# Side-chain changes in a minibinder for integration host factor alpha

A phenylalanine on a beta strand, lying against the binder's second helix, was the landmark of this site on integration host factor subunit alpha, part of a DNA-bending protein from Azorhizobium caulinodans. The 74-residue minibinder met the target with two helices and a short strand, covering a broad and mostly hydrophobic surface. All structures and outcomes described here were computed, and none was measured in an experiment.

Target sequence: MAGRTITRADLCEAVYQQVGLSRTESAALVEMVLREIADCLAKGETVKLSSFGSFVVRDKGQRVGRNPKTGEEVPIEPRRVMVFKPSSILKNRINGRTGKAAGRE

Starting design: PPERTLELNLRNEEGVEPDLGNPRERYRAAARVIMSEVHEQARELAAELVARGMGPEAAFARSRERIIRDLLNQ

This is the structural model for those sequences.
Amino acid sequence: MAGRTITRADLCEAVYQQVGLSRTESAALVEMVLREIADCLAKGETVKLSSFGSFVVRDKGQRVGRNPKTGEEVPIEPRRVMVFKPSSILKNRINGRTGKAAGRE
Amino acid sequence: PPERTLELNLRNEEGVEPDLGNPRERYRAAARVIMSEVHEQARELAAELVARGMGPEAAFARSRERIIRDLLNQ
Repeated sequence: MAGRTITRADLCEAVYQQVGLSRTESAALVEMVLREIADCLAKGETVKLSSFGSFVVRDKGQRVGRNPKTGEEVPIEPRRVMVFKPSSILKNRINGRTGKAAGRE
Repeated sequence: PPERTLELNLRNEEGVEPDLGNPRERYRAAARVIMSEVHEQARELAAELVARGMGPEAAFARSRERIIRDLLNQ
């Protein structure tokens, strides 16, 4: 199941179908929304998505993330860690509706 | 609170159609659809995690984070 990730193309189709804009504008809007989120996170800024939650960036200061055995394995050291914090509104919907999660088949 | 915060107002306004002649409303409508799709995909991924023994609330929170992170890394 790894690798089953919604793609930007999937989002474009959904915007096209649900908003009714052209495919070209739908793709541009998907890019704009995701780019705006990514740009803010790259600056270390918080992204609040009302009714969904927040993405908060934490800096992990300086790092020495080398493999202590070899020093040659250089995995990507996260300089910043993104943490998701769900909104309280979203939590209430989940808690109040947990028995209805099976609506899509 | 951080000094710079991007806020997207994704509230569902029942019975109010967006004015698609307005560029800002087109953006908001698209953002709502995007987050709705992420939410639905997260529910499906969470069901797989629950089947593997994760608590439902933790599975859903982890799934939402994972999907957004994956989209941003594309």

Each mutant was made from, and compared with, the best design up to that point, called the template. Substitutions always refer to the binder.

Mutant 1. With p.Phe60Leu, predicted binding was essentially unchanged. In the binder's second helix, the phenylalanine had rested against target Ile94, while the smaller leucine met target Leu90. One hydrophobic contact apparently stood in for another, and the template kept Phe60.

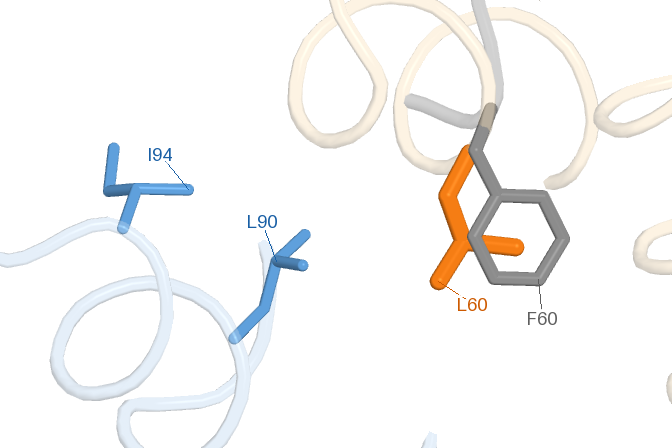
The p.Phe60Leu substitution near target Leu90 and Ile94, with the old side chain in gray, the new one in orange and target residues in blue. Throughout, dashed lines are the polar contacts of just the one model drawn; a bond that most other predictions lack is treated as absent in the text.

Mutant 2. Predicted affinity decreased sharply with p.Tyr27Leu. This first-helix tyrosine had lain across target Leu29, Met32 and Val33 and hydrogen-bonded to target Glu36. The mutant could not be placed reliably on the target, so its contacts were unknown. Leucine may have lacked the reach and flat face needed to cover this stretch of helix.

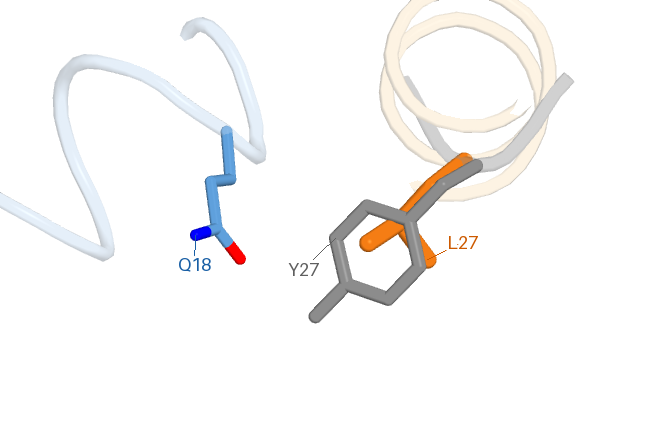
The p.Tyr27Leu substitution and target Gln18, with the old binder laid onto the new pose.

Mutant 3. The combination p.Asn22Ser + p.Val33Ile + p.Gln41Lys ranked level with the template and was set aside. Binder loop position 22 had no lasting contact in either form. In the first helix, Ile33 touched target Ala14, Val15 and Gln18, just as valine had. Binder Lys41 stayed against target Ile6 and added packing and a hydrogen bond to the backbone at target Arg4, but elsewhere hydrogen bonds to target Ser50 were lost.

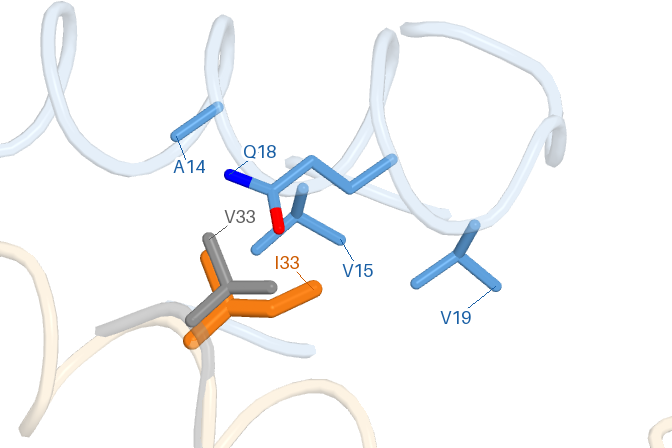
The p.Val33Ile substitution beside target Ala14, Val15, Gln18 and Val19.

Mutant 4. Predicted affinity held steady with p.Leu6Ser + p.Gln41Trp, leaving the template in place. On the binder's strand, serine gave up leucine's packing against target Glu36, Ile37 and Val47, but hydrogen-bonded to target Glu45 and preserved the backbone pairing. Binder Trp41 spread over target Met1, Arg4, Thr5 and Ile6. Binder Leu8 took over the contacts that position 6 had dropped, which may have cushioned the loss.

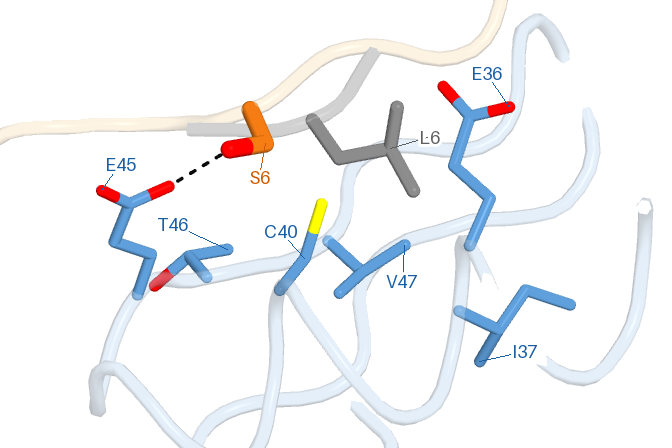
The p.Leu6Ser substitution among target Glu36, Ile37, Cys40, Glu45, Thr46 and Val47.

Mutant 5. The triple mutant p.Arg4Lys + p.Leu10Gln + p.Arg26Tyr came out far behind in the prediction. In the loops flanking the binder's strand, Arg4 had formed a salt bridge with target Glu45, and Leu10 had covered target Leu49. First-helix Arg26 had leaned on target Leu21. No trustworthy arrangement of the complex emerged. A polar glutamine beside the target's leucine was a plausible liability, but no single substitution could be blamed.

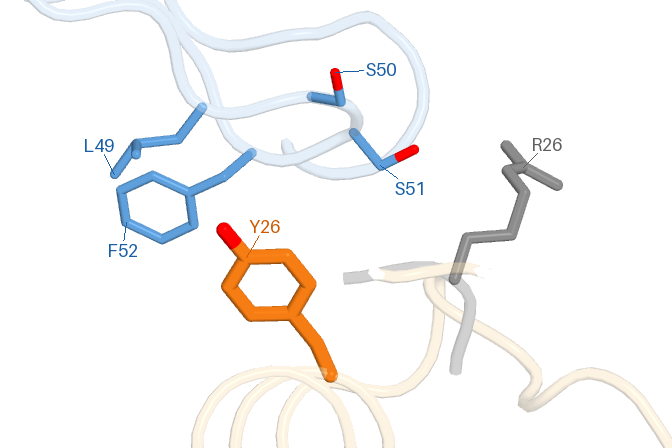
The p.Arg26Tyr substitution with target Leu49, Ser50, Ser51 and Phe52, the old binder superimposed on the new pose.

Mutant 6. The pair p.Leu8Ile + p.Ile68Met was predicted to boost binding. On the binder's strand, Ile8 kept the backbone pairing with target Lys48 and Ser50 and touched target Ile37 as well as Leu49. In the second helix, the longer, flexible Met68 held on to target Phe55 and also reached target Met82. Fuller hydrophobic packing was a likely reason, though the two effects were not separated. Both substitutions entered the template.

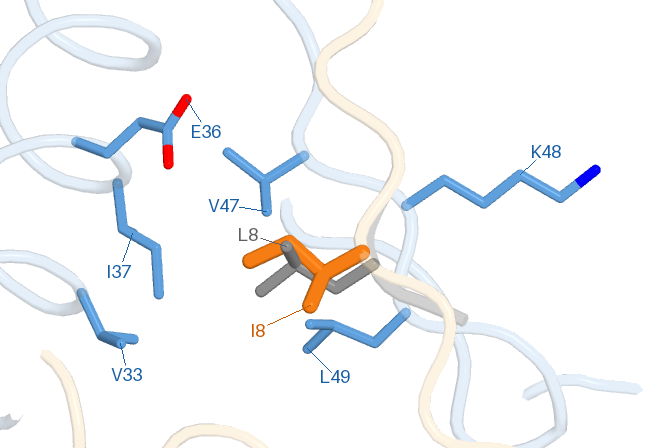
The p.Leu8Ile substitution near target Ile37, Val47, Lys48 and Leu49.

Mutant 7. Predicted binding was reduced by p.Ala30Ile. The first-helix alanine had sat against target Val15 and Leu29, and isoleucine extended to target Val30 and Val33 too. However, binder Arg26 lost its salt bridge to target Glu25, and binder Tyr27 lost touch with target Met32. The branched side chain may have wedged apart closely fitted helices. Ala30 stayed.

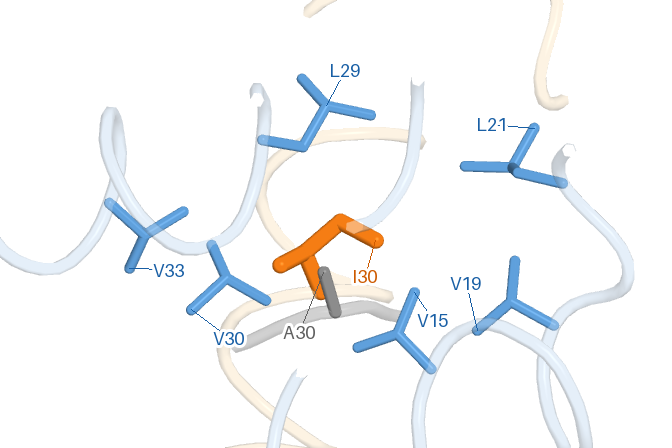
The p.Ala30Ile substitution facing target Val15, Leu29, Val30 and Val33.

Mutant 8. Predicted affinity increased with p.Glu57Val + p.Arg64Ser + p.Arg69Tyr, all in the second helix. Valine replaced a salt bridge to target Lys91 with packing against that lysine and target Ile94. Binder position 64 remained on target Phe84, position 69 still only grazed target Met82, and binder Ala61 gained contact with target Pro86. Smaller, uncharged side chains at 57 and 64 may have let the helix settle better. All three substitutions were carried forward.

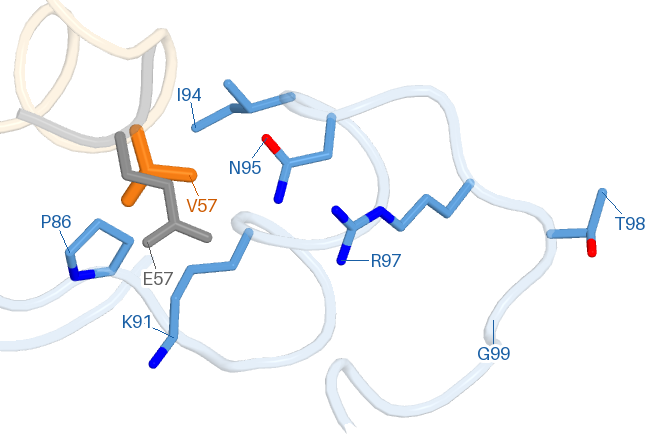
The p.Glu57Val substitution near target Pro86, Lys91, Ile94 and Asn95.

Mutant 9. The strand substitution p.Glu7Asn made no real difference to predicted binding and was not kept. Glutamate had lain along target Lys48, which the shorter asparagine scarcely reached. Neither that contact nor the negative charge seemed important, perhaps because the strands paired through their backbones.

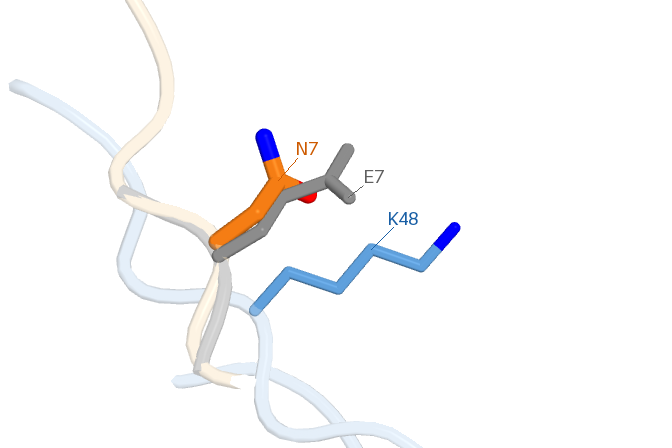
The p.Glu7Asn substitution next to target Lys48.

Mutant 10. With p.Glu37Leu, the design ranked about the same, so the template stood. Like the first-helix glutamate, leucine contacted target Ile6, Leu11 and Ala14, but it could not hydrogen-bond to target Gln18. The position appeared to serve mainly through its carbon atoms, which either side chain could offer.

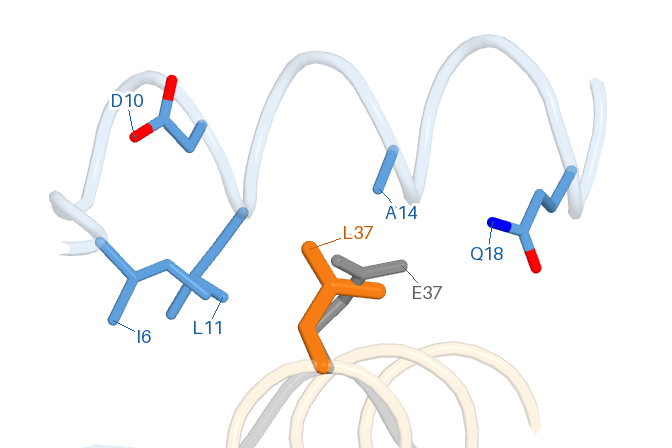
The p.Glu37Leu substitution among target Ile6, Asp10, Leu11, Ala14 and Gln18.

Mutant 11. Predicted affinity hardly moved with p.Gln74Leu. The binder's last residue had touched target Thr7 and Arg8 and hydrogen-bonded to the latter's backbone, whereas leucine merely brushed target Leu41 and Met82. Chain ends are often mobile, which may explain why the lost bond mattered little. Gln74 was retained.

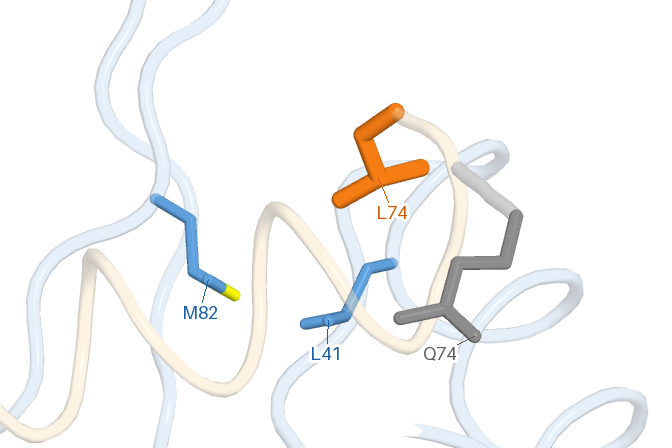
The p.Gln74Leu substitution with target Leu41 and Met82, the old binder overlaid on the new pose.

Mutant 12. Together, p.Ile34Tyr + p.His39Phe + p.Leu71Glu were predicted to diminish binding greatly. In the first helix, Ile34 had nestled among target Leu11, Val30 and Val33, and His39 had met target Phe52. Second-helix Leu71 had covered target Ile6, Thr7, Arg8 and Leu11. The mutant's position on the target was too uncertain to interpret. Crowding at 34 or a partly buried charge at 71 could have been responsible, but neither was tested alone.

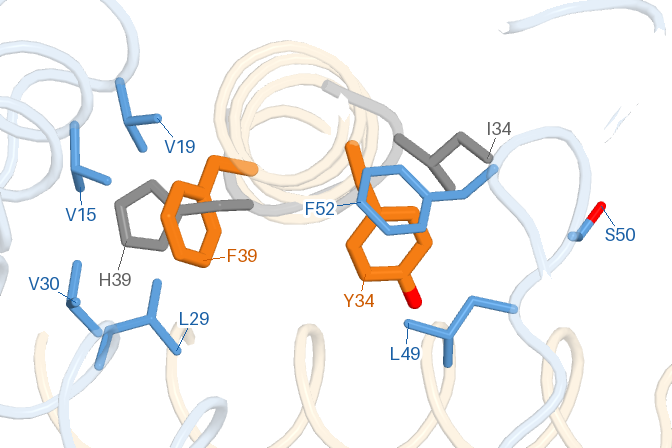
The p.Ile34Tyr and p.His39Phe substitutions with target Val15, Leu29, Val30, Leu49 and Phe52, the old binder laid onto the new pose.

Mutant 13. The single substitution p.Ser64Ala came out ahead in the prediction and joined the template. Both side chains touched target Phe84, and no new contact appeared to account for the gain. Alanine favors helices more than serine does and brings no hydroxyl to the aromatic ring, so either property may have helped.

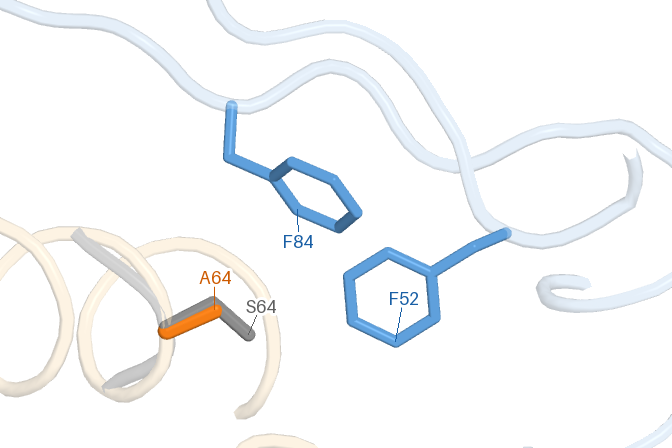
The p.Ser64Ala substitution beside target Phe52 and Phe84.

Mutant 14. Predicted binding was unchanged by p.Arg11Glu + p.His39Glu, and neither was adopted. Where the loop arginine had made only glancing contact, binder Glu11 formed hydrogen bonds with target Ser50 and Ser51. Binder Glu39 remained on target Phe52 and added a salt bridge to target Arg93. The cost of stripping water from charged groups, or the hydrogen bonds lost at binder Glu37 and Gln41, may have offset these gains.

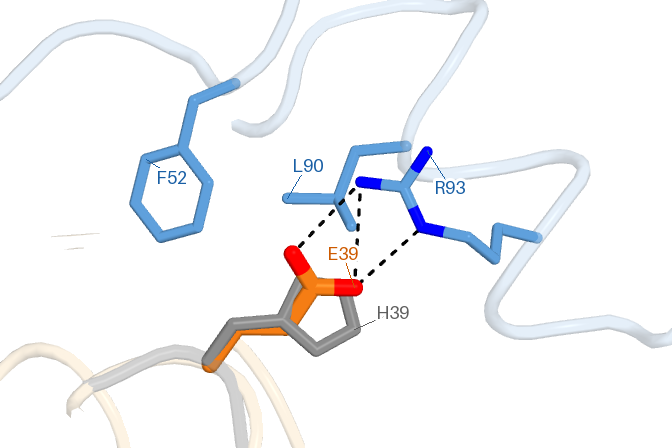
The p.His39Glu substitution near target Phe52, Leu90 and Arg93.

Mutant 15. The double mutant p.Tyr27Phe + p.Glu37Arg tied with the template in the prediction and did not replace it. Phenylalanine stayed on target Met32 and Val33 and lay against target Glu36 without the hydrogen bond. Arginine kept contact with target Ile6 and Leu11 but let go of Ala14 and Gln18. Even a charge reversal was tolerated, possibly because much of the packing survived.

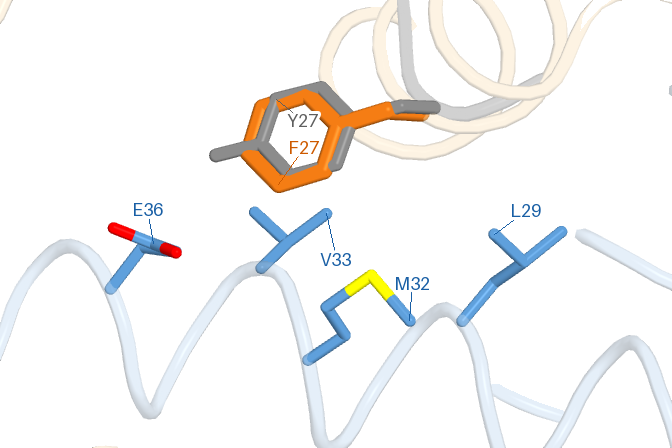
The p.Tyr27Phe substitution against target Leu29, Met32, Val33 and Glu36.

Mutant 16. On its own, p.Tyr27Phe also left predicted affinity about where it was. The ring again contacted target Met32, Val33 and Glu36. Set beside the large loss with leucine in mutant 2, this suggested that the aromatic ring mattered and the hydroxyl was dispensable. The template kept its tyrosine.

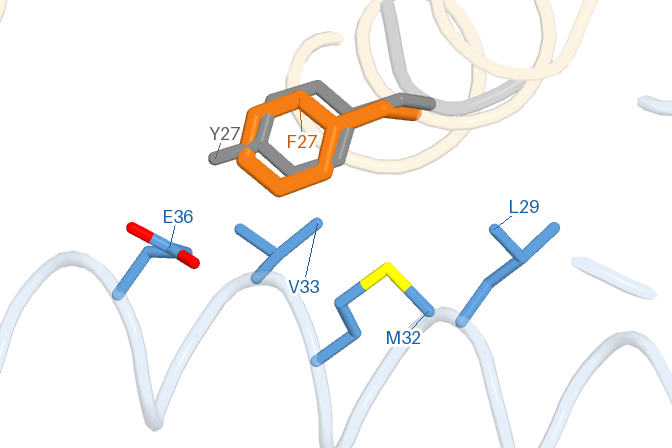
The lone p.Tyr27Phe substitution with target Leu29, Met32, Val33 and Glu36.

Mutant 17. Restoring the starting residue with p.Tyr69Arg ranked neither better nor worse, and Tyr69 remained. Both side chains only skimmed target Met82. The gain in mutant 8 therefore probably came from binder position 57, position 64 or both.

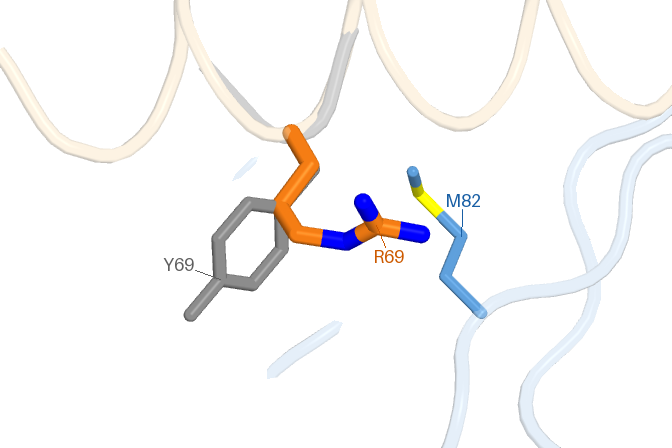
The p.Tyr69Arg substitution near target Met82.

Mutant 18. With p.Glu37His + p.Gln74Tyr, the design ranked slightly worse and was dropped. Histidine preserved the packing on target Ile6, Leu11 and Ala14 but lost the bond to target Gln18. Tyrosine left target Thr7 and Arg8 to hydrogen-bond with the backbone of target Ala42. Similar losses had been harmless separately, so the small decline may have reflected their sum, or the loss of binder Gln41's bonds to the target backbone.

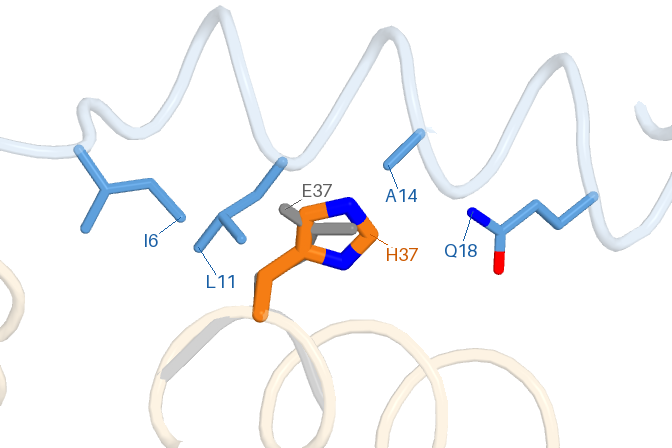
The p.Glu37His substitution among target Ile6, Leu11, Ala14 and Gln18.

The best design overall was mutant 13, which ranked far better than the start and had a confidently predicted interface. Relative to the start, it carried p.Leu8Ile + p.Glu57Val + p.Arg64Ala + p.Ile68Met + p.Arg69Tyr.

Final design: PPERTLEINLRNEEGVEPDLGNPRERYRAAARVIMSEVHEQARELAAELVARGMGPVAAFARSAERIMYDLLNQ

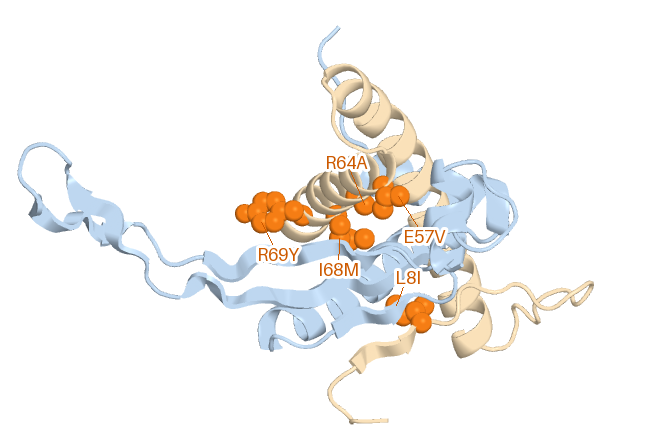
The whole final complex, with the target in pale blue, the binder in pale orange and side chains that differ from the start as orange spheres.

The predictions favored a binder that paired its strand with the target's backbone from Thr46 to Ser50 and backed that pairing with hydrophobic side chains, here binder Ile8 and Leu10. On the binder's first helix, they favored an aromatic ring at 27 and a small alanine at 30, with Ile34 seated among the target's aliphatic residues. On the second helix, the preferred set was nonpolar: Val57 against target Lys91 and Ile94, Ala64 against target Phe84, Met68 across target Phe55 and Met82, and Leu71 by target Leu11. Of the gains, only alanine over serine at 64 was shown in isolation.

Binder positions 7, 37, 60, 69 and 74 each tolerated a single substitution, and mutants with new hydrogen bonds or salt bridges at 11, 39 or 41 brought no predicted benefit. The clearest things to avoid were removing the ring at 27 and adding bulk at 30. Polar or charged residues at 10 and 71 and a large ring at 34 were also suspect, though they were tried only alongside other substitutions.